Side-chain requirements of an antibody interface with Cas2

The starting design is an antibody Fv that lies across strands of the CRISPR-associated endoribonuclease Cas2, from the Terrabacteria group, and reaches the adjoining loops and helices. All structures and binding effects described here are computed estimates that only experiment could confirm.

Target sequence: MRCLLIYDIPDDRVRTKIADFCLDYGLDRVQYSAFLGRLSPNQQEELMLKIEERIGKAAARVHLFPLCKEDWRKRLVVEQGMDE

Starting design: VH: EVQLVESGAEVKKPGASVKVSCKASGYNFEKSFMHWVRQAPGQRLEWMGWILIIIGATKYSQKFQDRVTITRDTSASTAYMELSSLRSEDTAIYYCAREIWETKRTPKGATAELKLYWGQGTLVTVSS VL: QSALTQPASVSGSPGQSITISCTGTSSDVRIMIYVSWFQQHPGKAPKLMLYDVSKRASGVSSRFSGSKSGNTASLTISGLQAEDEADYYCSSDDIFTDPVFGGGTKLTVL

The predicted pose of the binder on its target:
């Protein structure tokens, strides 16, 4: 299933590592903080868990959109520390 | 060889609308953002909006959001920008710009390189 | 708030180095995460010179370099040449906020 992953992560070290995770899972960068590619449901969950673990308590906003015609509203969301 | 070809120059009266097309070739059309940027004579570059081609999602500059519509036709590899309720201050060159990231994968890992391609610009003149 | 501030003009002589600054006017540190630099000659579309602060676009001379310190990014052109005379724009880009351009800097080679 084709997925779009986007993020807003202020910490440089965290942001670099998250980008590496996206590339390691076979996603291609399509914007500075946006990645596109095919992920199985297991890969989607595994990637988001790795991202969550690496973020720890850092401020972050991470959205994963499964891209089928009906799934726009079903995106997986990780957001913390961004809403002050 | 990524190329972007915009539609020809236009002369419009105040209150009219204009629709500029941007035909893309090369690279997977769906795997890119298309930006629209304008520049009035002697003025700075001004971002108007983008479209993520694969899903048709758009983001518009707050300045233009009430008057601009960005669309695409994937079968024609073409993006469009329509600006309504034209004023004389809308006289400008309108550029499409295609944001493409090329991923290179090696056994050591992956890197990505930004390639940004611009259309030739479309002059829109708004005069009475 | 998200505006980027550049000097209106800078000048230098052939062979010198010059630096053009780009300063975010917002306390939001995200404005300076991803900075790009564009060169524009009269009557032409802009050309990407640098992206992600310091990475040169394909085919861009190593005379062009970029850096960032605090809320200010810098474009440095060494070995200044007549063809470097142009307008230079910085920009910031982030998927969650609007892309923004600086006001531009006219570089004059004397």
């Amino acid at each position: 299933m084709r997925c779009l992953l986007i993020y807003d992560i202020p910490d440089d070290r965290v942001r670099t590592k998250i980008a590496d995770f996206c590339l390691d899972y076979g996603l291609d960068r399509v914007q500075y903080s946006a990645f596109l590619g095919r992920l199985s449901p297991n890969q989607q969950e595994e990637l988001m868990l790795k991202i969550e673990e690496r973020i720890g308590k850092a401020a972050a906003r991470v959205h994963l959109f499964p891209l089928c015609k009906e799934d726009w509203r079903k995106r997986l969301v990780v957001e913390q520390g961004m809403d002050e | 060889e990524v190329q972007l070809v915009e539609s020809g120059a236009e002369v419009k009266k105040p209150g009219a609308s204009v629709k500029v097309s941007c035909k893309a070739s090369g690279y997977n059309f769906e795997k890119s953002f298309m930006h629209w940027v304008r520049q009035a004579p002697g003025q700075r570059l001004e971002w108007m909006g983008w479209i993520l081609i694969i899903i048709g999602a758009t983001k518009y500059s707050q300045k233009f959001q009430d008057r601009v519509t960005i669309t695409r036709d994937t079968s024609a590899s073409t993006a469009y920008m329509e600006l309504s309720s034209l004023r004389s201050e809308d006289t400008a060159i309108y550029y499409c710009a295609r944001e493409i990231w090329e991923t290179k994968r090696t056994p050591k890992g992956a890197t990505a390189e930004l390639k940004l391609y611009w259309g030739q610009g479309t002059l829109v003149t708004v005069s009475s | 708030q998200s505006a980027l501030t550049q000097p209106a003009s800078v000048s230098g002589s052939p062979g010198q180095s010059i630096t053009i600054s780009c300063t975010g006017t917002s306390s939001d540190v995200r404005i300076m995460i991803y900075v790009s630099w564009f060169q524009q000659h009269p009557g032409k579309a802009p050309k990407l010179m640098l992206y992600d602060v310091s990475k040169r676009a394909s085919g861009v001379s190593s005379r062009f370099s970029g850096s960032k310190s605090g809320n200010t990014a810098s474009l440095t052109i060494s070995g200044l040449q007549a063809e470097d005379e142009a307008d230079y724009y910085c920009s910031s880009d982030d998927i969650f906020t609007d892309p923004v351009f600086g006001g531009g800097t006219k570089l004059t080679v004397l």

Numbering is sequential along each chain. Binder residues are marked VH or VL, and unmarked residues belong to the target. Both chains converge on the target segment from D28 to S33, where VH W101 of CDR-H3 spans R29 to Y32. On one side, CDR-H2 covers a largely hydrophobic patch including L4, L36 and W72. On the other, CDR-L1 and CDR-L3 meet I6, D8 and R15.

The first candidate, containing VL Y34M, is predicted to bind the target more loosely than the starting design. In CDR-L1, the tyrosine hydrogen-bonds to R15 and S33 and rests against Y32. Methionine has neither ring nor hydroxyl, and the complex cannot be modelled with confidence. A rigid aromatic group may be what this site needs.

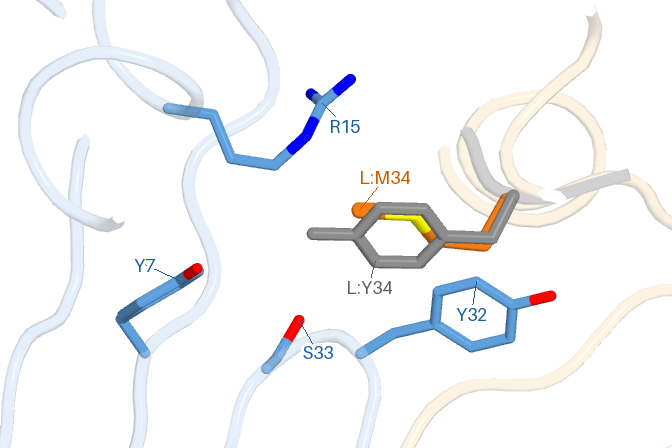
VL Y34M is shown near target Y7, R15, Y32 and S33, with the old side chain gray, the new one orange and target residues blue. Here and below, any dashes link polar atoms that lie close in one sampled model; only those that persist from model to model count as bonds in the text.

VL F96K, applied to the starting design, yields a looser binder in prediction. This CDR-L3 phenylalanine touches I6, Y7, D8, R61 and H63. No reliable pose emerges with lysine. Although it could in principle pair with D8, it probably cannot replace the broad face of the ring, and its charge may be unwelcome near R61.

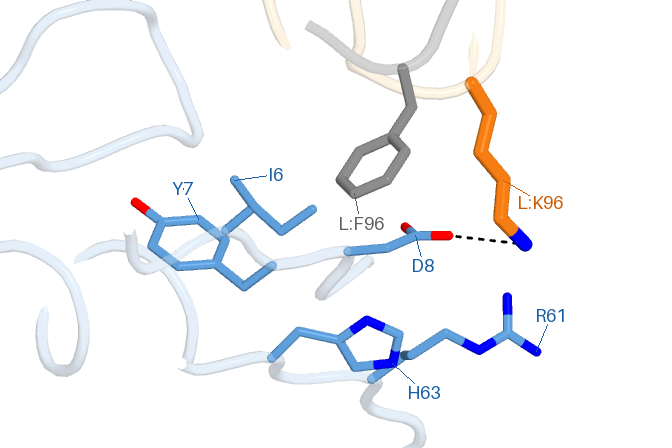
VL F96K is shown with target I6, Y7, D8, R61 and H63.

Introducing VL D52N/I95Y sharply lowers predicted affinity. The CDR-L2 aspartate lies against Y32 and shares a backbone hydrogen bond with it, while the CDR-L3 isoleucine touches I6. The variant's placement is uncertain. Tyrosine may be too bulky here, but its effect cannot be separated from that of the lost charge.

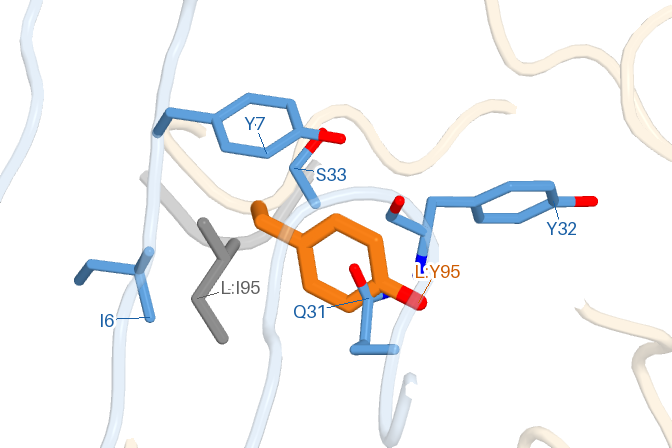
VL I95Y, laid onto the earlier design's pose, is shown with target I6, Y7, Q31, Y32 and S33.

The next candidate is VH L52F, whose computed binding is stronger than that of the starting design. In CDR-H2, leucine touches only L4, whereas phenylalanine reaches both L4 and V30, suggesting that a larger nonpolar side chain better fills this strand surface. Elsewhere, VH E99 gains a hydrogen bond to Q31 and VL Y34 settles against R15, although VL D52 no longer lies against Y32. This becomes the best design so far.

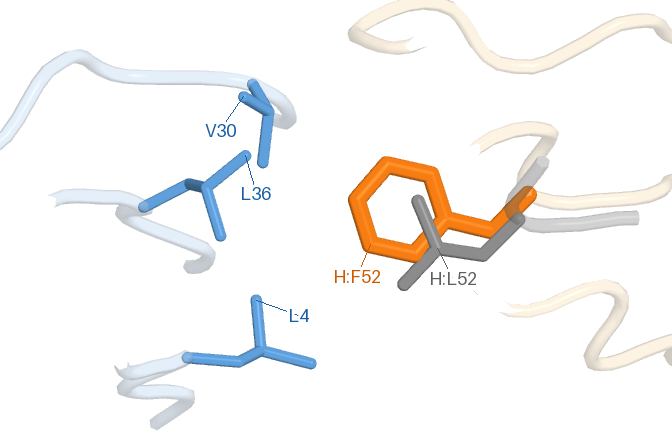
VH L52F is shown with target L4, V30 and L36.

Following VH A110K and VL D93T, the binder is expected to bind much more weakly. The CDR-H3 lysine touches L23, as alanine did. The CDR-L3 threonine stays against Y32 but lacks the aspartate's hydrogen bond to Q31. VH F52 also leaves L4, and VH R105 loses its bonds to the backbone of L23 and G26. A new salt bridge between VL K68 and D12 evidently does not compensate.

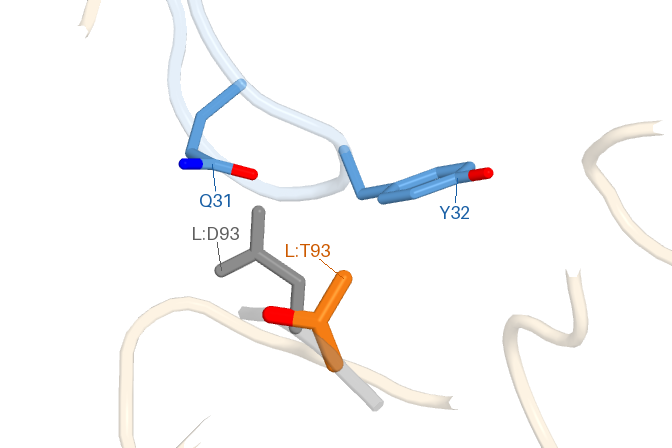
VL D93T is shown with target Q31 and Y32.

The sequence containing VH F33Y and VL D94S is predicted to bind far more loosely. The CDR-H1 ring still covers V30 and Q31. However, VL D94 hydrogen-bonds to S33 in the best design so far, and serine merely grazes Q31. The bond from VH E99 to Q31 also disappears, so either mutation may be disturbing the polar contacts at the center.

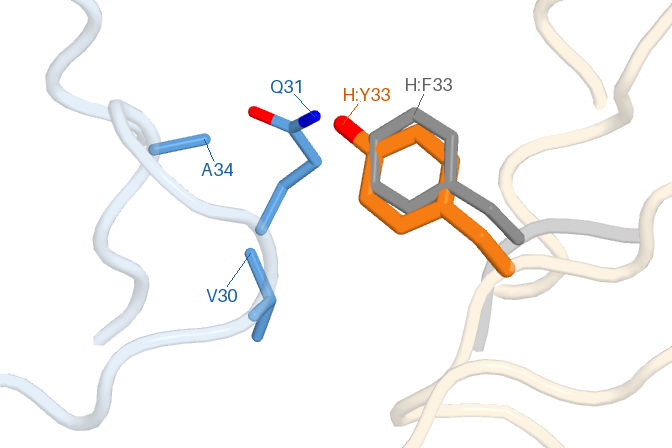
VH F33Y is shown with target V30, Q31 and A34.

VH F33Y/E99D/A110T yields a much looser binder in the calculation, with no dependable pose. The original residues contact V30, Q31 and L23 between them. Aspartate keeps the charge of glutamate but is one carbon shorter and may fall short of Q31, although the added hydroxyls could also contribute.

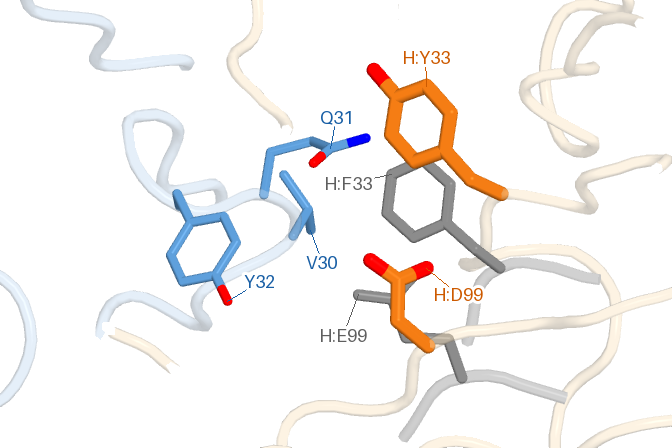
VH F33Y/E99D is shown with target V30, Q31 and Y32.

Introducing VH F52L with VL D93H/D94S greatly lowers expected affinity, and the binding mode is unresolved. The reversion removes the ring that reaches V30, while the VL mutations replace the aspartates bonded to Q31 and S33. Leucine is already the less favored residue at its position, and the polar changes plausibly add to that cost.

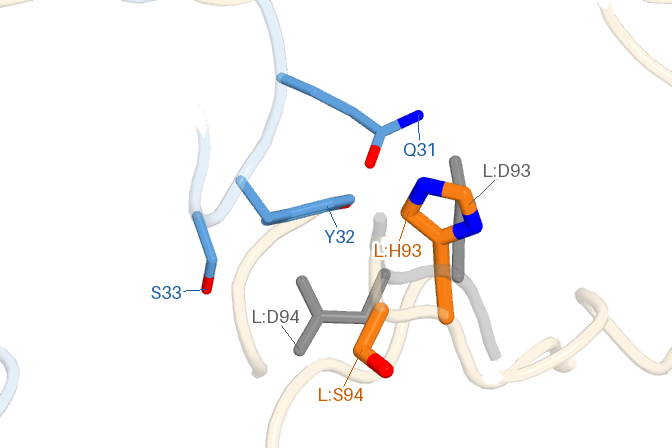
VL D93H/D94S is shown with target Q31, Y32 and S33.

For the candidate combining VH F33S with VL R30K/Y34F, modelled binding is far weaker than that of the best design so far. Serine hydrogen-bonds to Q31 but gives up the ring's cover of V30 and Q31, and both VH E99 and VL D93 lose their bonds to Q31. In CDR-L1, lysine keeps the arginine's salt bridge with D8, and phenylalanine stays against R15 and Y32 without bonding to R15. Disruption around Q31 is a likely cause, though no mutation is isolated.

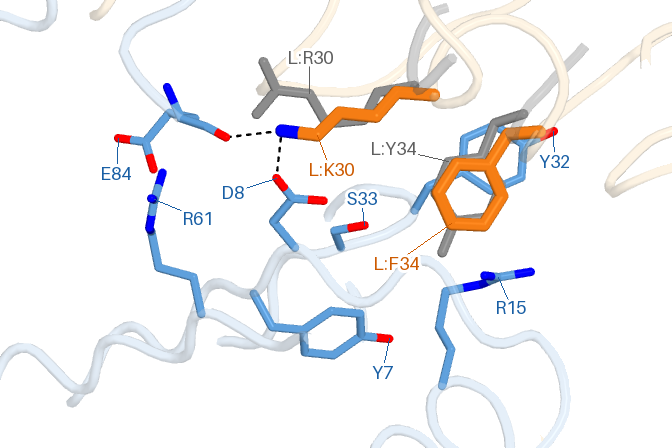
VL R30K/Y34F is shown with target Y7, D8, R15, Y32, S33, R61 and E84.

Following VH W101Q and VL D93Q, predicted binding is much weaker and no convincing complex forms. Tryptophan spreads over R29, V30, Q31 and Y32, a surface that glutamine is unlikely to cover. The second glutamine replaces a hydrogen-bond partner of Q31, so the same segment is affected from both chains.

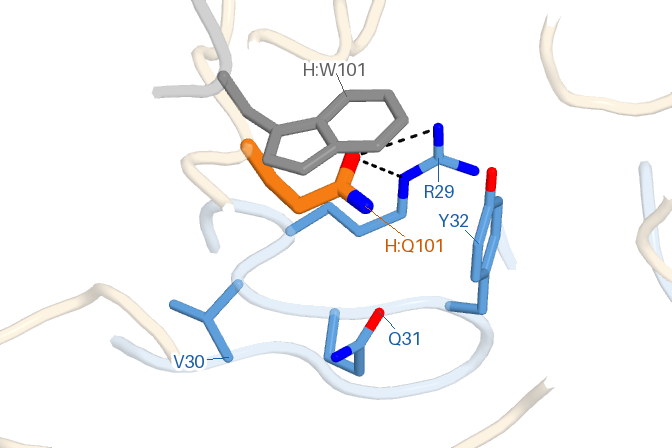
VH W101Q is shown with target R29, V30, Q31 and Y32.

The sequence containing VH E99N/A110L binds more loosely in the model. Asparagine keeps a hydrogen bond to Q31 but loses the glutamate's close fit against it, while leucine maintains contact with L23. Further along CDR-H3, VH A112 gains contact with L23, but VH T103 loses a bond to D28 and VH R105 its bonds to the backbone of L23 and G26. The shorter, neutral asparagine may be the liability.

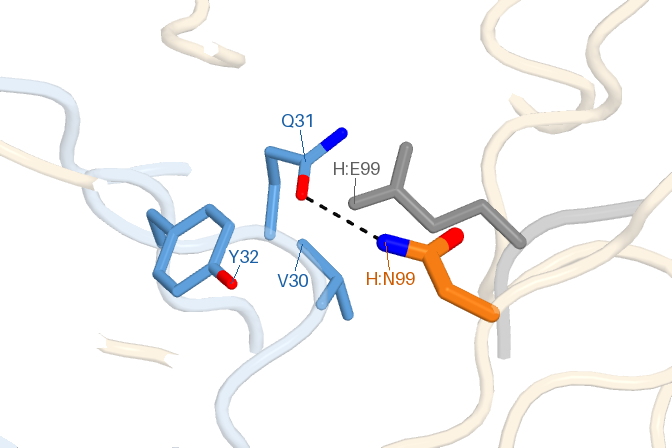
VH E99N is shown with target V30, Q31 and Y32.

VL D93F, applied alone, yields a looser predicted binder. The ring contacts Y32, as aspartate did, but cannot hydrogen-bond to Q31, and the bond from VH E99 to Q31 is lost too. This single mutation suggests that the position is valued for its polar contact, consistent with the declines in the candidates carrying threonine, histidine or glutamine there.

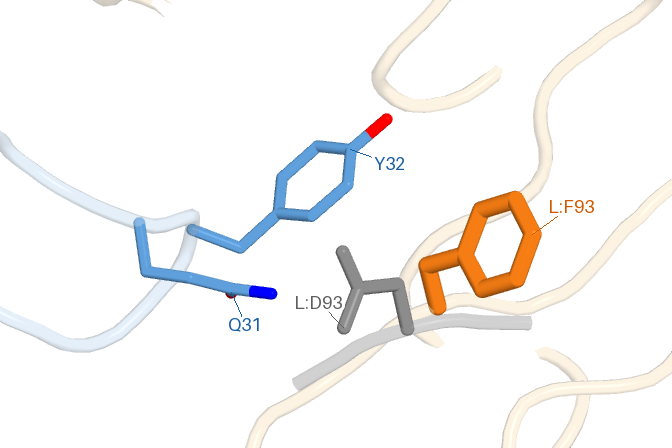
VL D93F is shown with target Q31 and Y32.

Introducing VL I33R/Y34F raises predicted affinity. Arginine retains the isoleucine's contact with R15 and adds a salt bridge to D8, which VL R30 also engages. That pairing may outweigh the like charge of nearby R15. Phenylalanine gives up the hydrogen bond to R15 but still lies against R15 and Y32, so the hydroxyl appears dispensable in this combination. Both mutations join VH L52F in the best design so far.

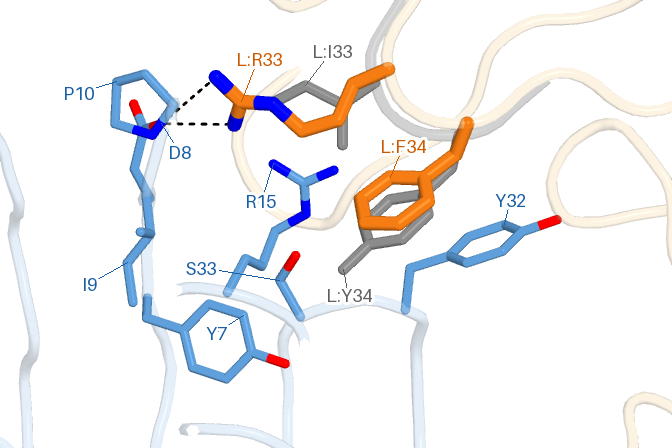
VL I33R/Y34F is shown with target Y7, D8, I9, P10, R15, Y32 and S33.

With VH F52Y/A112S, computed binding is far weaker than that of the best design so far. Serine in CDR-H3 adds a hydrogen bond to the existing contact with R29. Tyrosine, however, leaves L4 and only brushes V30 and L36, while VH I54 loses R2 and L36 and VH K31 loses its salt bridge with D28. A hydroxyl on this hydrophobic patch may displace CDR-H2, though the serine could share responsibility.

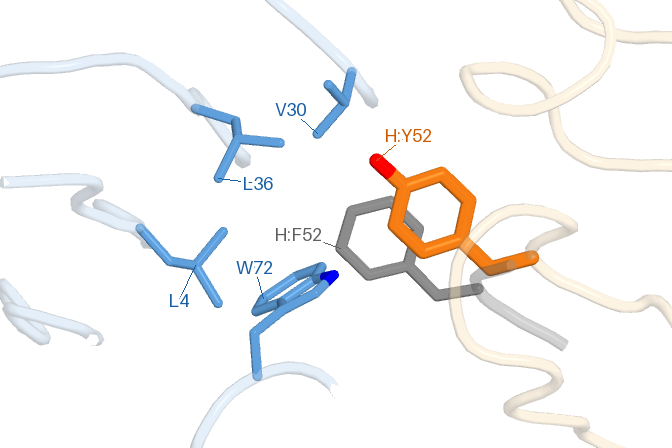
VH F52Y is shown with target L4, V30, L36 and W72.

Following VL S36T, the binder is expected to bind about as strongly as before. Serine and threonine both hydrogen-bond to Y32 from CDR-L1, and the extra methyl group seems to make little difference. Serine is retained.

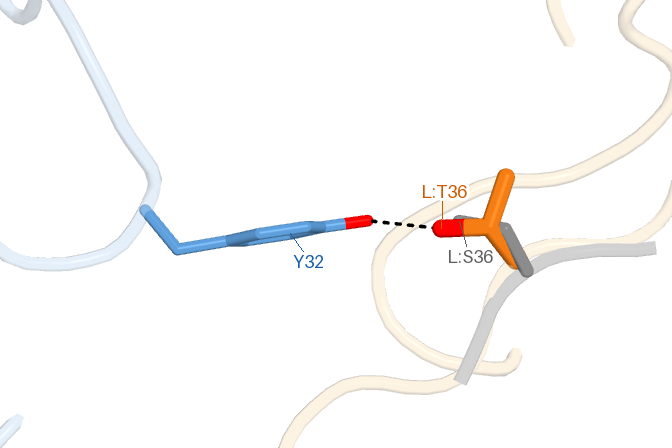
VL S36T is shown with target Y32.

The sequence containing VL R30K/F34I is predicted to bind much more loosely, and its pose is uncertain. Arginine pairs with D8, and phenylalanine lies against R15 and Y32. Since lysine preserves that salt bridge in an earlier candidate, the missing ring is the likelier cause. This agrees with the methionine result, although the lysine is not cleared.

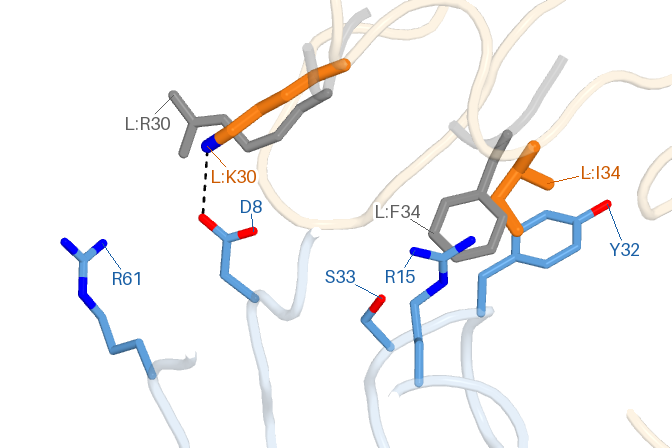
VL R30K/F34I is shown with target D8, R15, Y32, S33 and R61.

VH G109K/A110L with VL D52M yields a tighter binder in prediction. In CDR-H3, lysine replaces a glycine with no steady contact and forms a salt bridge with helical D20, while leucine offers L23 a larger nonpolar partner. Methionine stays against Y32 without the earlier backbone hydrogen bond, and VL D94 gains a bond to the backbone of S33. Together these changes apparently outweigh the loss of bonds from VH T103 to D28 and from VH R105 to the backbone of L23. All three mutations are kept, with no individual credit assignable.

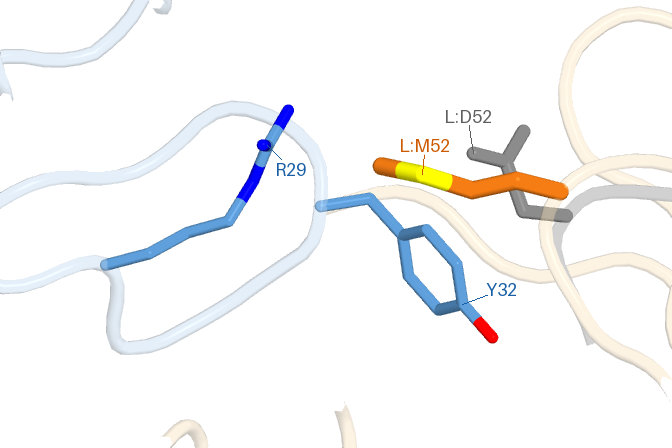
VL D52M is shown with target R29 and Y32.

This candidate is the best overall. It carries VH L52F/G109K/A110L and VL I33R/Y34F/D52M, has a confidently modelled interface, and is predicted to bind far more strongly than the starting design.

Final design: VH: EVQLVESGAEVKKPGASVKVSCKASGYNFEKSFMHWVRQAPGQRLEWMGWIFIIIGATKYSQKFQDRVTITRDTSASTAYMELSSLRSEDTAIYYCAREIWETKRTPKKLTAELKLYWGQGTLVTVSS VL: QSALTQPASVSGSPGQSITISCTGTSSDVRIMRFVSWFQQHPGKAPKLMLYMVSKRASGVSSRFSGSKSGNTASLTISGLQAEDEADYYCSSDDIFTDPVFGGGTKLTVL

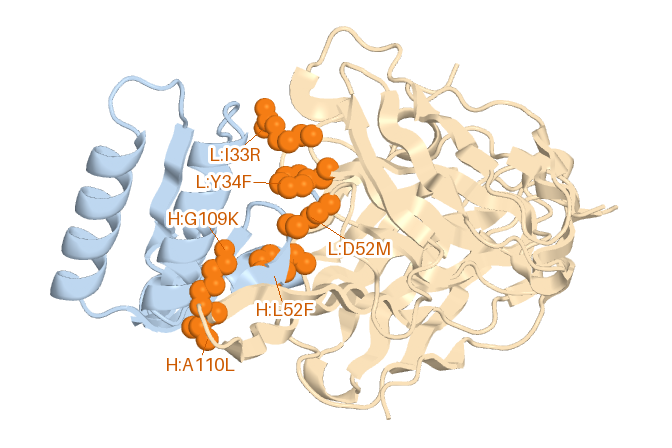
The whole final complex is shown with the target pale blue, the binder pale orange and side chains that differ from the start as orange spheres.

The predictions favor a binder that surrounds the target's R29 to S33 segment with both rings and polar groups. Phenylalanine at VH 33 and tryptophan at VH 101 supply the cover, while glutamate at VH 99 and aspartates at VL 93 and VL 94 bond to Q31 and S33. A small hydroxyl residue at VL 36 suits Y32. On the flanks, phenylalanine is favored at VH 52 over L4 and V30 and at VL 96 over I6 to D8, with an aromatic ring at VL 34 against R15 and Y32. Positive residues facing acidic ones, VL R30 and VL R33 at D8 and VH K109 at D20, also appear favorable, as does VH L110 beside L23, although this evidence comes from combined mutations. The predictions argue against removing the interface rings or shortening or replacing the acidic partners of Q31 and S33 and, more tentatively, against adding hydroxyls to the rings at VH 33 and VH 52.